How does a nanobody grip a surface where greasy and charged side chains lie side by side? That is the problem posed by this largely helical site on the ribonuclease P protein component from Alphaproteobacteria. Covering nonpolar groups is generally favorable, but shutting water away from a charge is costly unless a polar partner takes its place.

Target sequence: MIERLKKRADFLQAARGKRAAMPGLVLQMRPHQEKDGDSPFRVGFTVTKKVGNAVVRNRAKRRLRAAAEAMLPRYGLPGRDYVVIGRAGTLSRPFALLLGDLERALAKVHGRAHLSPSDPSIPGSAVSETHPDDDRRKS

Starting nanobody: QLQLVESGGGLVQAGGSMRLSCAASGFTGIFAMGWHRQAPGKQRELVAKIGFAIIEYDDSVKGRFTISRDNTKNTVYLQMNSLKVEDTAVYYCAAWVVRGLGLVDYWGQGTQVTVSS

Backbone model:
Amino acid sequence: MIERLKKRADFLQAARGKRAAMPGLVLQMRPHQEKDGDSPFRVGFTVTKKVGNAVVRNRAKRRLRAAAEAMLPRYGLPGRDYVVIGRAGTLSRPFALLLGDLERALAKVHGRAHLSPSDPSIPGSAVSETHPDDDRRKS
Amino acid sequence: QLQLVESGGGLVQAGGSMRLSCAASGFTGIFAMGWHRQAPGKQRELVAKIGFAIIEYDDSVKGRFTISRDNTKNTVYLQMNSLKVEDTAVYYCAAWVVRGLGLVDYWGQGTQVTVSS
Repeated sequence: MIERLKKRADFLQAARGKRAAMPGLVLQMRPHQEKDGDSPFRVGFTVTKKVGNAVVRNRAKRRLRAAAEAMLPRYGLPGRDYVVIGRAGTLSRPFALLLGDLERALAKVHGRAHLSPSDPSIPGSAVSETHPDDDRRKS
Repeated sequence: QLQLVESGGGLVQAGGSMRLSCAASGFTGIFAMGWHRQAPGKQRELVAKIGFAIIEYDDSVKGRFTISRDNTKNTVYLQMNSLKVEDTAVYYCAAWVVRGLGLVDYWGQGTQVTVSS
């Protein structure tokens, strides 16, 4: 289970951190200001009103949550807050490419923007990925 | 139809090299590709996985195996160098494919790699 950001102040602080803009989303990340660097990462989601009405924005958020659930259990770093921001392309981009956007954004905000296929530096912990009994929806 | 077609397995002496290939056809929505292996009496384990930006290797193959991907051909390669007897296994190509808002694993038929001393 991924812990969620809920407070406006936490969203505002994440906006002061590192940022990666991709065709289907924008990712913000900051280290958690708590003294415990082992605390679980947290994730928040926002979609601006420019993307569309409430129905459109809720659909965009659902896609961003699904992308985060697929990626962050393996690649999220402890002690970090992440904010995933919907943009115009969030709904129309094929979901595989949206996942790729998040993957590239994570590499960038973690300082791995120049990883090559031969660079095996990968986080070792996959604790939350082994039992996907969360609500993964399939069409 | 959906197919993962593996090639390149066989017999090789310890210290040798081998290259596996896997071509995916008929798929839409491939997020990542990679390789698992299963030695006799053991569970299937991830060997290498390549997504759009992140590459993963099992610790036992780091520095010896290299995964690469040709997105124009939906093909993944595994270059295996400095092979050891313990690398002997059936190697399965895997694809992580988007279905709805999730990922589904598809598997090839497997190719035997045998490393002799």

All structures and outcomes here are computed from models of the interface, and none is measured. Residues are numbered sequentially along each chain, without an antibody numbering scheme. Each candidate is made from, and compared with, the best design so far, called the baseline, and its changes carry forward only if it becomes the new baseline.

## Candidate 1: I54H

Is I54H, in CDR2, a gain, a loss or neutral for binding?

Result: A predicted loss. Binder I54 lies against target Y75, E103 and I122 and makes a backbone hydrogen bond to E103. With histidine, the nanobody cannot be placed reliably. A polar ring may be a poor substitute for a branched hydrocarbon beside the target's tyrosine.

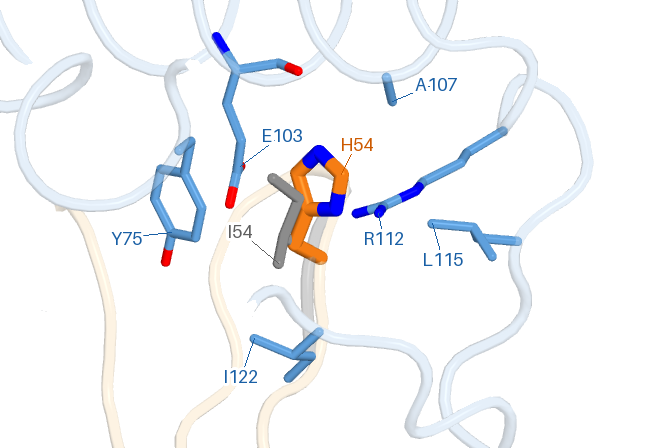
I54H laid onto the baseline pose near target Y75, E103 and I122, with the old side chain gray, the new one orange and target residues blue. The close-ups each come from a single predicted structure, whose polar contacts are dashed; the description keeps to bonds found in a majority of the models.

## Candidate 2: F31Y+I50L+R99N

How does F31Y+I50L+R99N, one change in each CDR, affect affinity?

Result: It is predicted to raise it greatly, and this becomes the baseline. Binder F31 rests on target M71, L99 and E103. In a shifted pose, Y31 still covers M71 and L99 and now hydrogen-bonds to E103. Tyrosine plausibly suits this boundary, offering a ring to the nonpolar residues and a hydroxyl to the carboxylate. Binder positions 50 and 99 have no consistent target contact before or after, but this comparison alone cannot divide the credit.

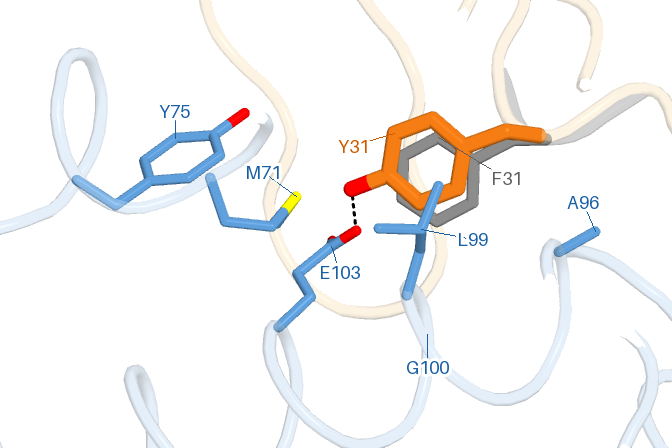
F31Y near target M71, L99 and E103, with the old binder laid onto the new pose.

## Candidate 3: V98M

Is there any binding penalty from V98M, in CDR3?

Result: Yes, a penalty is predicted. Binder V98 sits against target F95 and A96, whereas M98 meets target L77 and H110 in a different pose. The longer side chain may not fit where valine does.

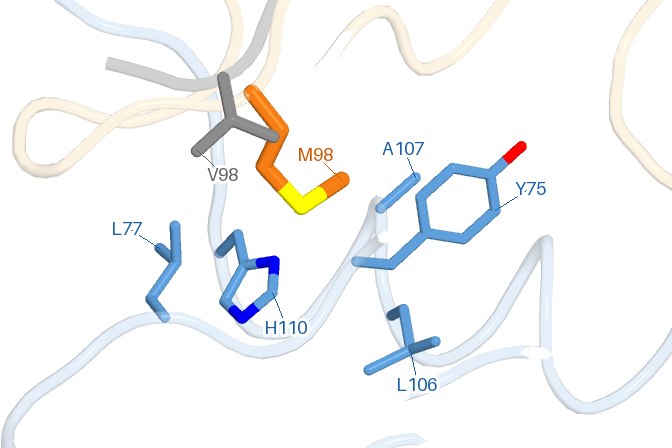
V98M near target L77 and H110, with the old binder laid onto the new pose.

## Candidate 4: F52T

Does F52T, in CDR2, count as a gain, a loss or neutral?

Result: A computed gain, and the change is kept. Binder F52 touches target L97 and G100. After a shift in pose, T52 touches G100 and R104, and the backbone hydrogen bond to target E103 persists. A small, neutral, polar side chain may sit more easily beside the arginine than a bulky ring does.

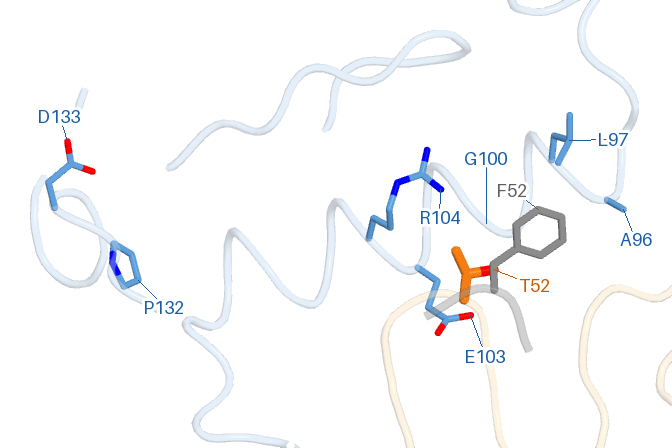
F52T with target L97, G100, E103 and R104.

## Candidate 5: T52D

What does T52D, at the same position, do to affinity?

Result: It sharply lowers predicted affinity. Binder D52 retains the backbone hydrogen bond to target E103, but loses threonine's packing against G100 and R104 and brings a negative charge close to E103. Repulsion is a likely cause. The pose also shifts, so binder E56 no longer packs against target R74, and new contacts with target H114, P117 and T130 evidently do not compensate.

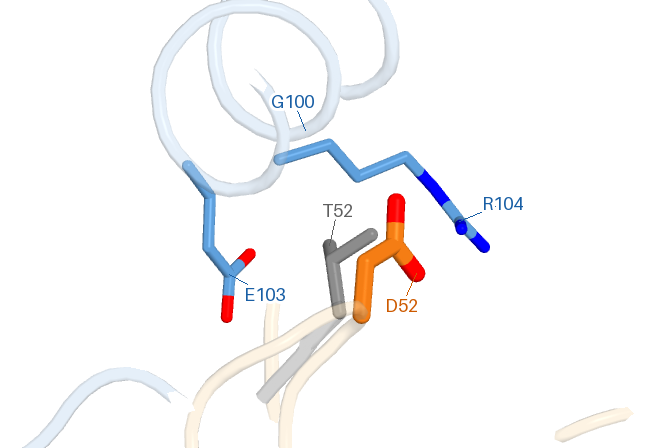
T52D near target G100, E103 and R104, with the old binder laid onto the new pose.

## Candidate 6: V98A

Does V98A, in CDR3, carry a binding penalty?

Result: None; it is a predicted bonus, and A98 joins the baseline. Alanine touches the same target residues as valine, F95 and A96, although the pose is different. Together with the methionine result, this suggests that less bulk lets the loop settle better against the helix.

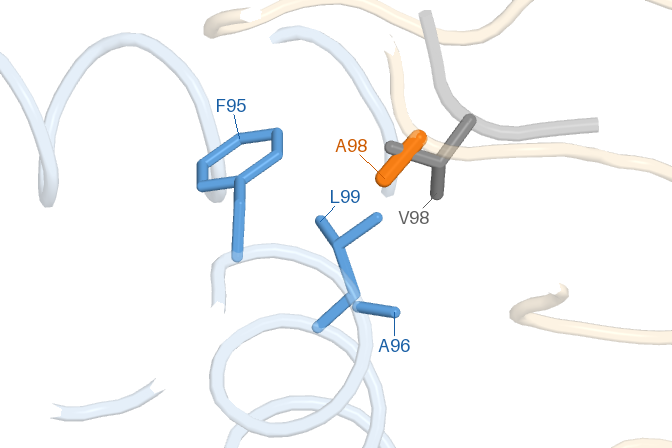
V98A with target F95, A96 and L99.

## Candidate 7: Y31F

Is Y31F, which restores the starting CDR1 residue, a gain, a loss or neutral?

Result: A loss in modelled binding, so tyrosine stays. In a different pose, binder F31 still contacts target M71, L99 and E103 and adds G100, but the hydrogen bond to E103 is gone. This isolates one change from candidate 2 and supports a contribution from the hydroxyl, while leaving the roles of I50L and R99N open.

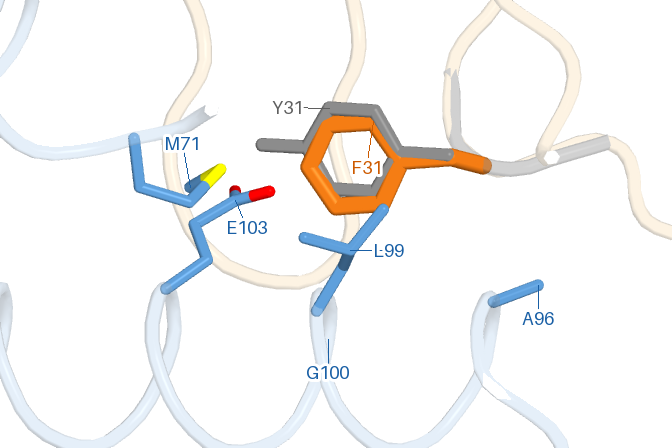
Y31F near target M71, L99, G100 and E103, with the old binder laid onto the new pose.

## Candidate 8: T52H+I54Y+Y57K

How does affinity respond to T52H+I54Y+Y57K, all in CDR2?

Result: It is expected to fall steeply. In the baseline, binder T52 meets target G100 and R104, binder I54 meets target Y75 and E103, and both make backbone hydrogen bonds to E103. Binder Y57 has no lasting contact. The candidate yields no trustworthy pose. Two larger rings may crowd the loop around E103, but no single change can be blamed.

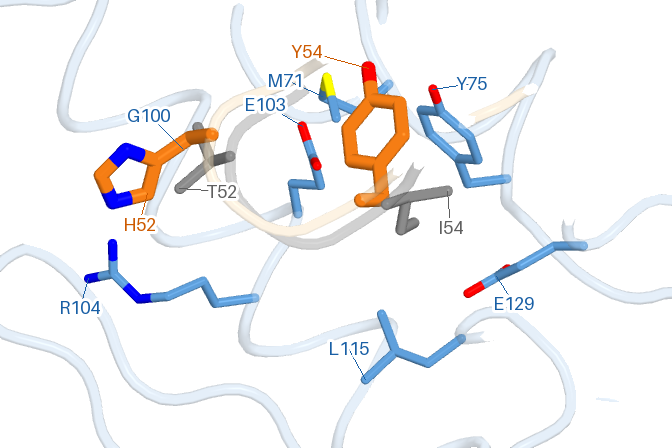
T52H and I54Y laid onto the baseline pose near target Y75, G100, E103 and R104.

## Candidate 9: G51S

Any binding penalty from G51S, in CDR2?

Result: Yes, a large predicted one. Binder G51 only grazes target E103, yet with serine the modelled complex becomes uncertain. So faint a contact does not explain the loss. Glycine may be needed for its small size, or for backbone angles that other residues adopt poorly.

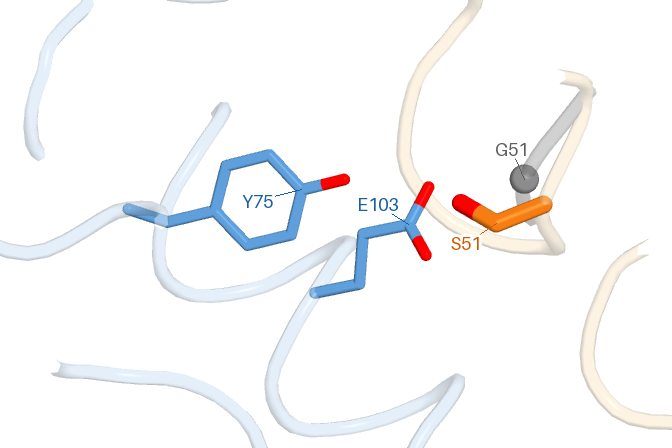
G51S laid onto the baseline pose near target Y75 and E103.

## Candidate 10: L101Y

Should L101Y, in CDR3, be labelled a gain, a loss or neutral?

Result: A computed loss. Binder L101 nestles against target R62, R63, A66 and F95, while Y101 merely brushes R62, A66 and F95 in a shifted pose. Binder L103 picks up a contact with target A70, which is not enough. Leucine probably fits among the nonpolar groups and arginine stems better than a long, flat ring.

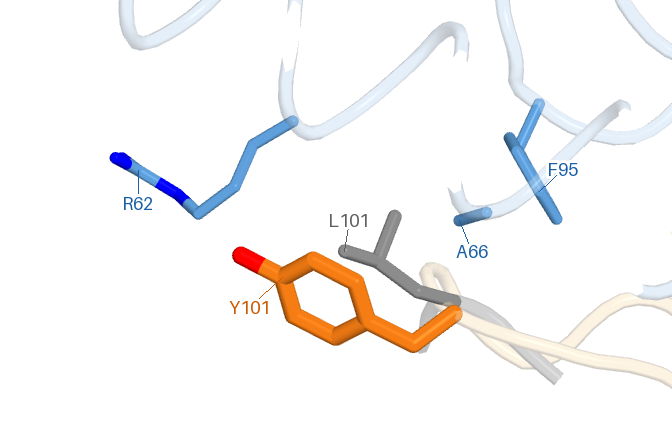
L101Y near target R62, A66 and F95, with the old binder laid onto the new pose.

## Candidate 11: G51P+I54V+I55E

How does G51P+I54V+I55E, within CDR2, alter affinity?

Result: Predicted affinity drops a long way. In the baseline, binder G51 lies at the edge of target E103, I54 against target Y75 and E103, and I55 against target A126. No dependable pose emerges for the candidate. Proline restricts the backbone, valine trims the packing surface and glutamate puts a charge at a nonpolar contact, so any of them could contribute.

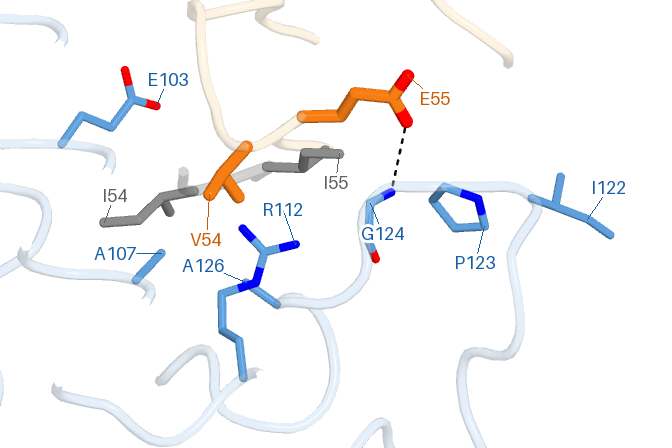
I54V and I55E with target E103, A107, I122 and A126.

## Candidate 12: Y57I

Does binding pay a penalty for Y57I, in CDR2?

Result: None is predicted, and no bonus either, so the baseline keeps Y57. The pose shifts, but neither tyrosine nor isoleucine holds a consistent contact with the target, which probably explains why the exchange is tolerated.

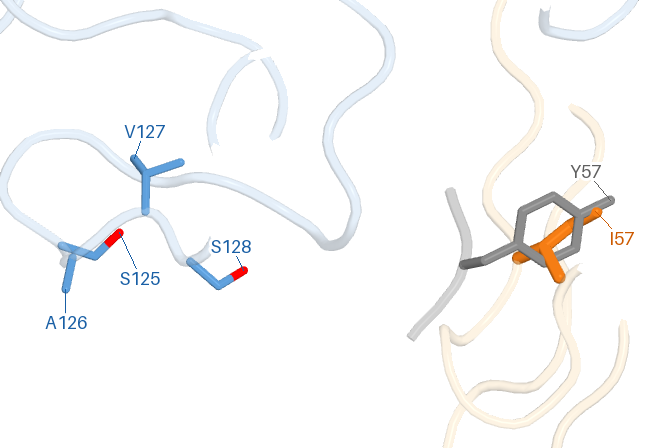
Y57I with target S125, A126, V127 and S128.

## Candidate 13: G51K

Is G51K, in CDR2, a gain, a loss or neutral for binding?

Result: A large predicted loss. Glycine makes only glancing contact with target E103, and the lysine variant has no reliable placement. Although lysine could in principle pair with that glutamate, it fares like serine, suggesting that space or backbone shape matters more here than charge.

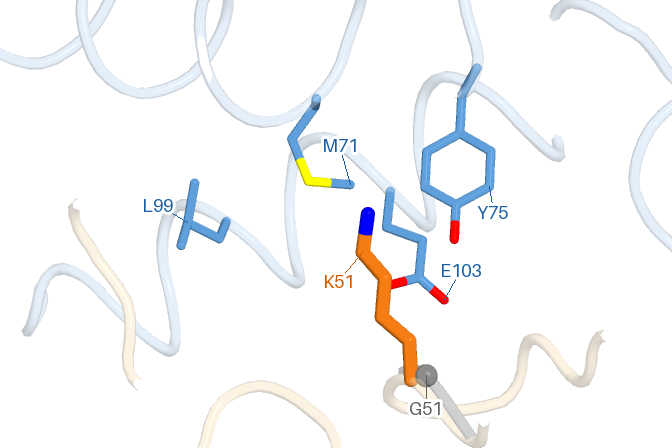
G51K laid onto the baseline pose near target M71, Y75, L99 and E103.

## Candidate 14: E56W

What happens to affinity with E56W, in CDR2?

Result: It is computed to fall sharply. Binder E56 lies against target R74 and Y75, forming a salt bridge with the first and a hydrogen bond with the second. With tryptophan, the pose is unresolved. The bulky, uncharged ring cannot replace a carboxylate's interactions, which likely accounts for the loss.

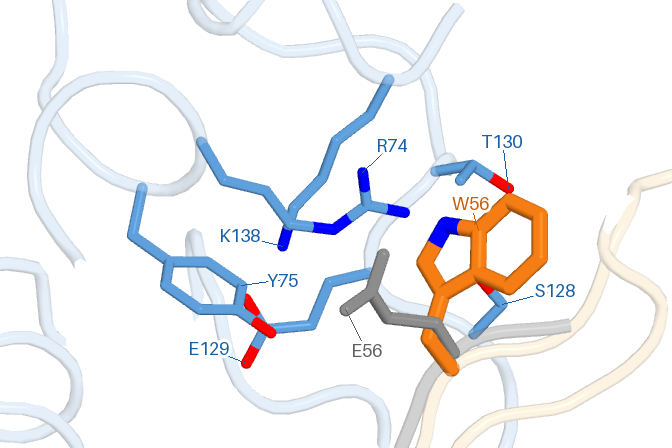
E56W laid onto the baseline pose near target R74 and Y75.

## Candidate 15: I54N

Is there a binding penalty for I54N, in CDR2?

Result: Yes, a heavy one is predicted. Binder position 54 gives up its packing against target Y75 and E103 and its backbone hydrogen bond to E103. In a different pose, N54 instead hydrogen-bonds to the backbone of target L115. As with histidine, a polar side chain seems unable to do isoleucine's job.

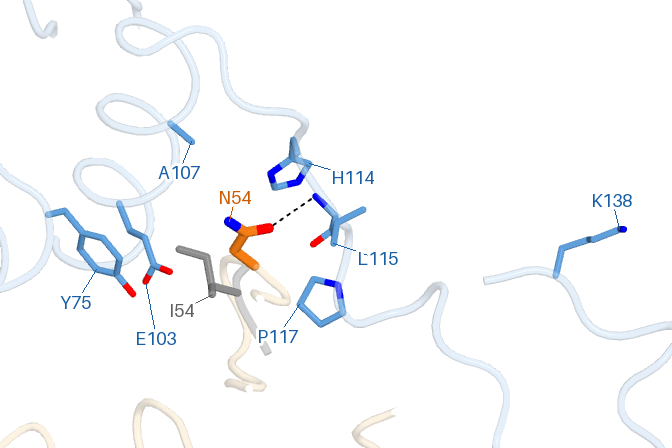
I54N with target Y75, E103 and L115.

## Candidate 16: I55N

Does I55N, in CDR2, amount to a gain, a loss or neither?

Result: A large loss in predicted binding. Binder I55 rests against A126 in a target loop, and the asparagine variant cannot be positioned with confidence. One small contact hardly explains so large an effect, so isoleucine may also help hold CDR2 in shape.

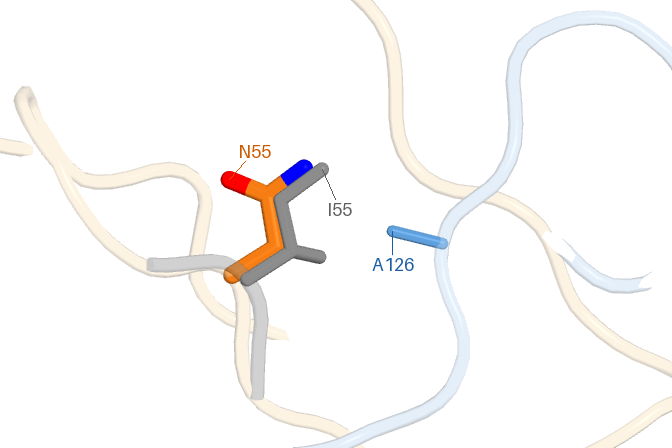
I55N laid onto the baseline pose near target A126.

## Which design ranks highest?

Candidate 6 does. It carries F31Y+I50L+F52T+V98A+R99N relative to the start, its predicted binding is far better, and its interface is modelled with confidence.

Final sequence: QLQLVESGGGLVQAGGSMRLSCAASGFTGIYAMGWHRQAPGKQRELVAKLGTAIIEYDDSVKGRFTISRDNTKNTVYLQMNSLKVEDTAVYYCAAWVANGLGLVDYWGQGTQVTVSS

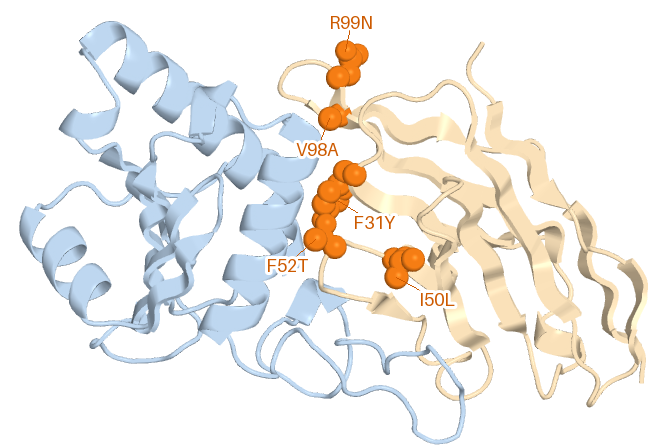
The whole final complex, with the target pale blue, the binder pale orange and the side chains that differ from the start as orange spheres.

## What does this target want from a binder?

The predictions favor an interface built around target E103, with backbone hydrogen bonds from binder positions 52, 53 and 54 and a further hydrogen bond from Y31, whose ring covers target M71 and L99. Along CDR2 they favor glycine at 51, a small neutral residue such as threonine at 52, nonpolar isoleucines at 54 and 55, and glutamate at 56 to engage target R74 and Y75. In CDR3 they favor alanine at 98 against target F95 and A96, and leucine at 101 among target R62, R63, A66 and F95. Binder L103 also covers target L99, though no alternative is tested.

The changes they disfavor in the binder are any replacement tried for G51, a negative charge at 52, polar residues at 54 or 55, a long side chain at 98, and bulky rings at 56 or 101.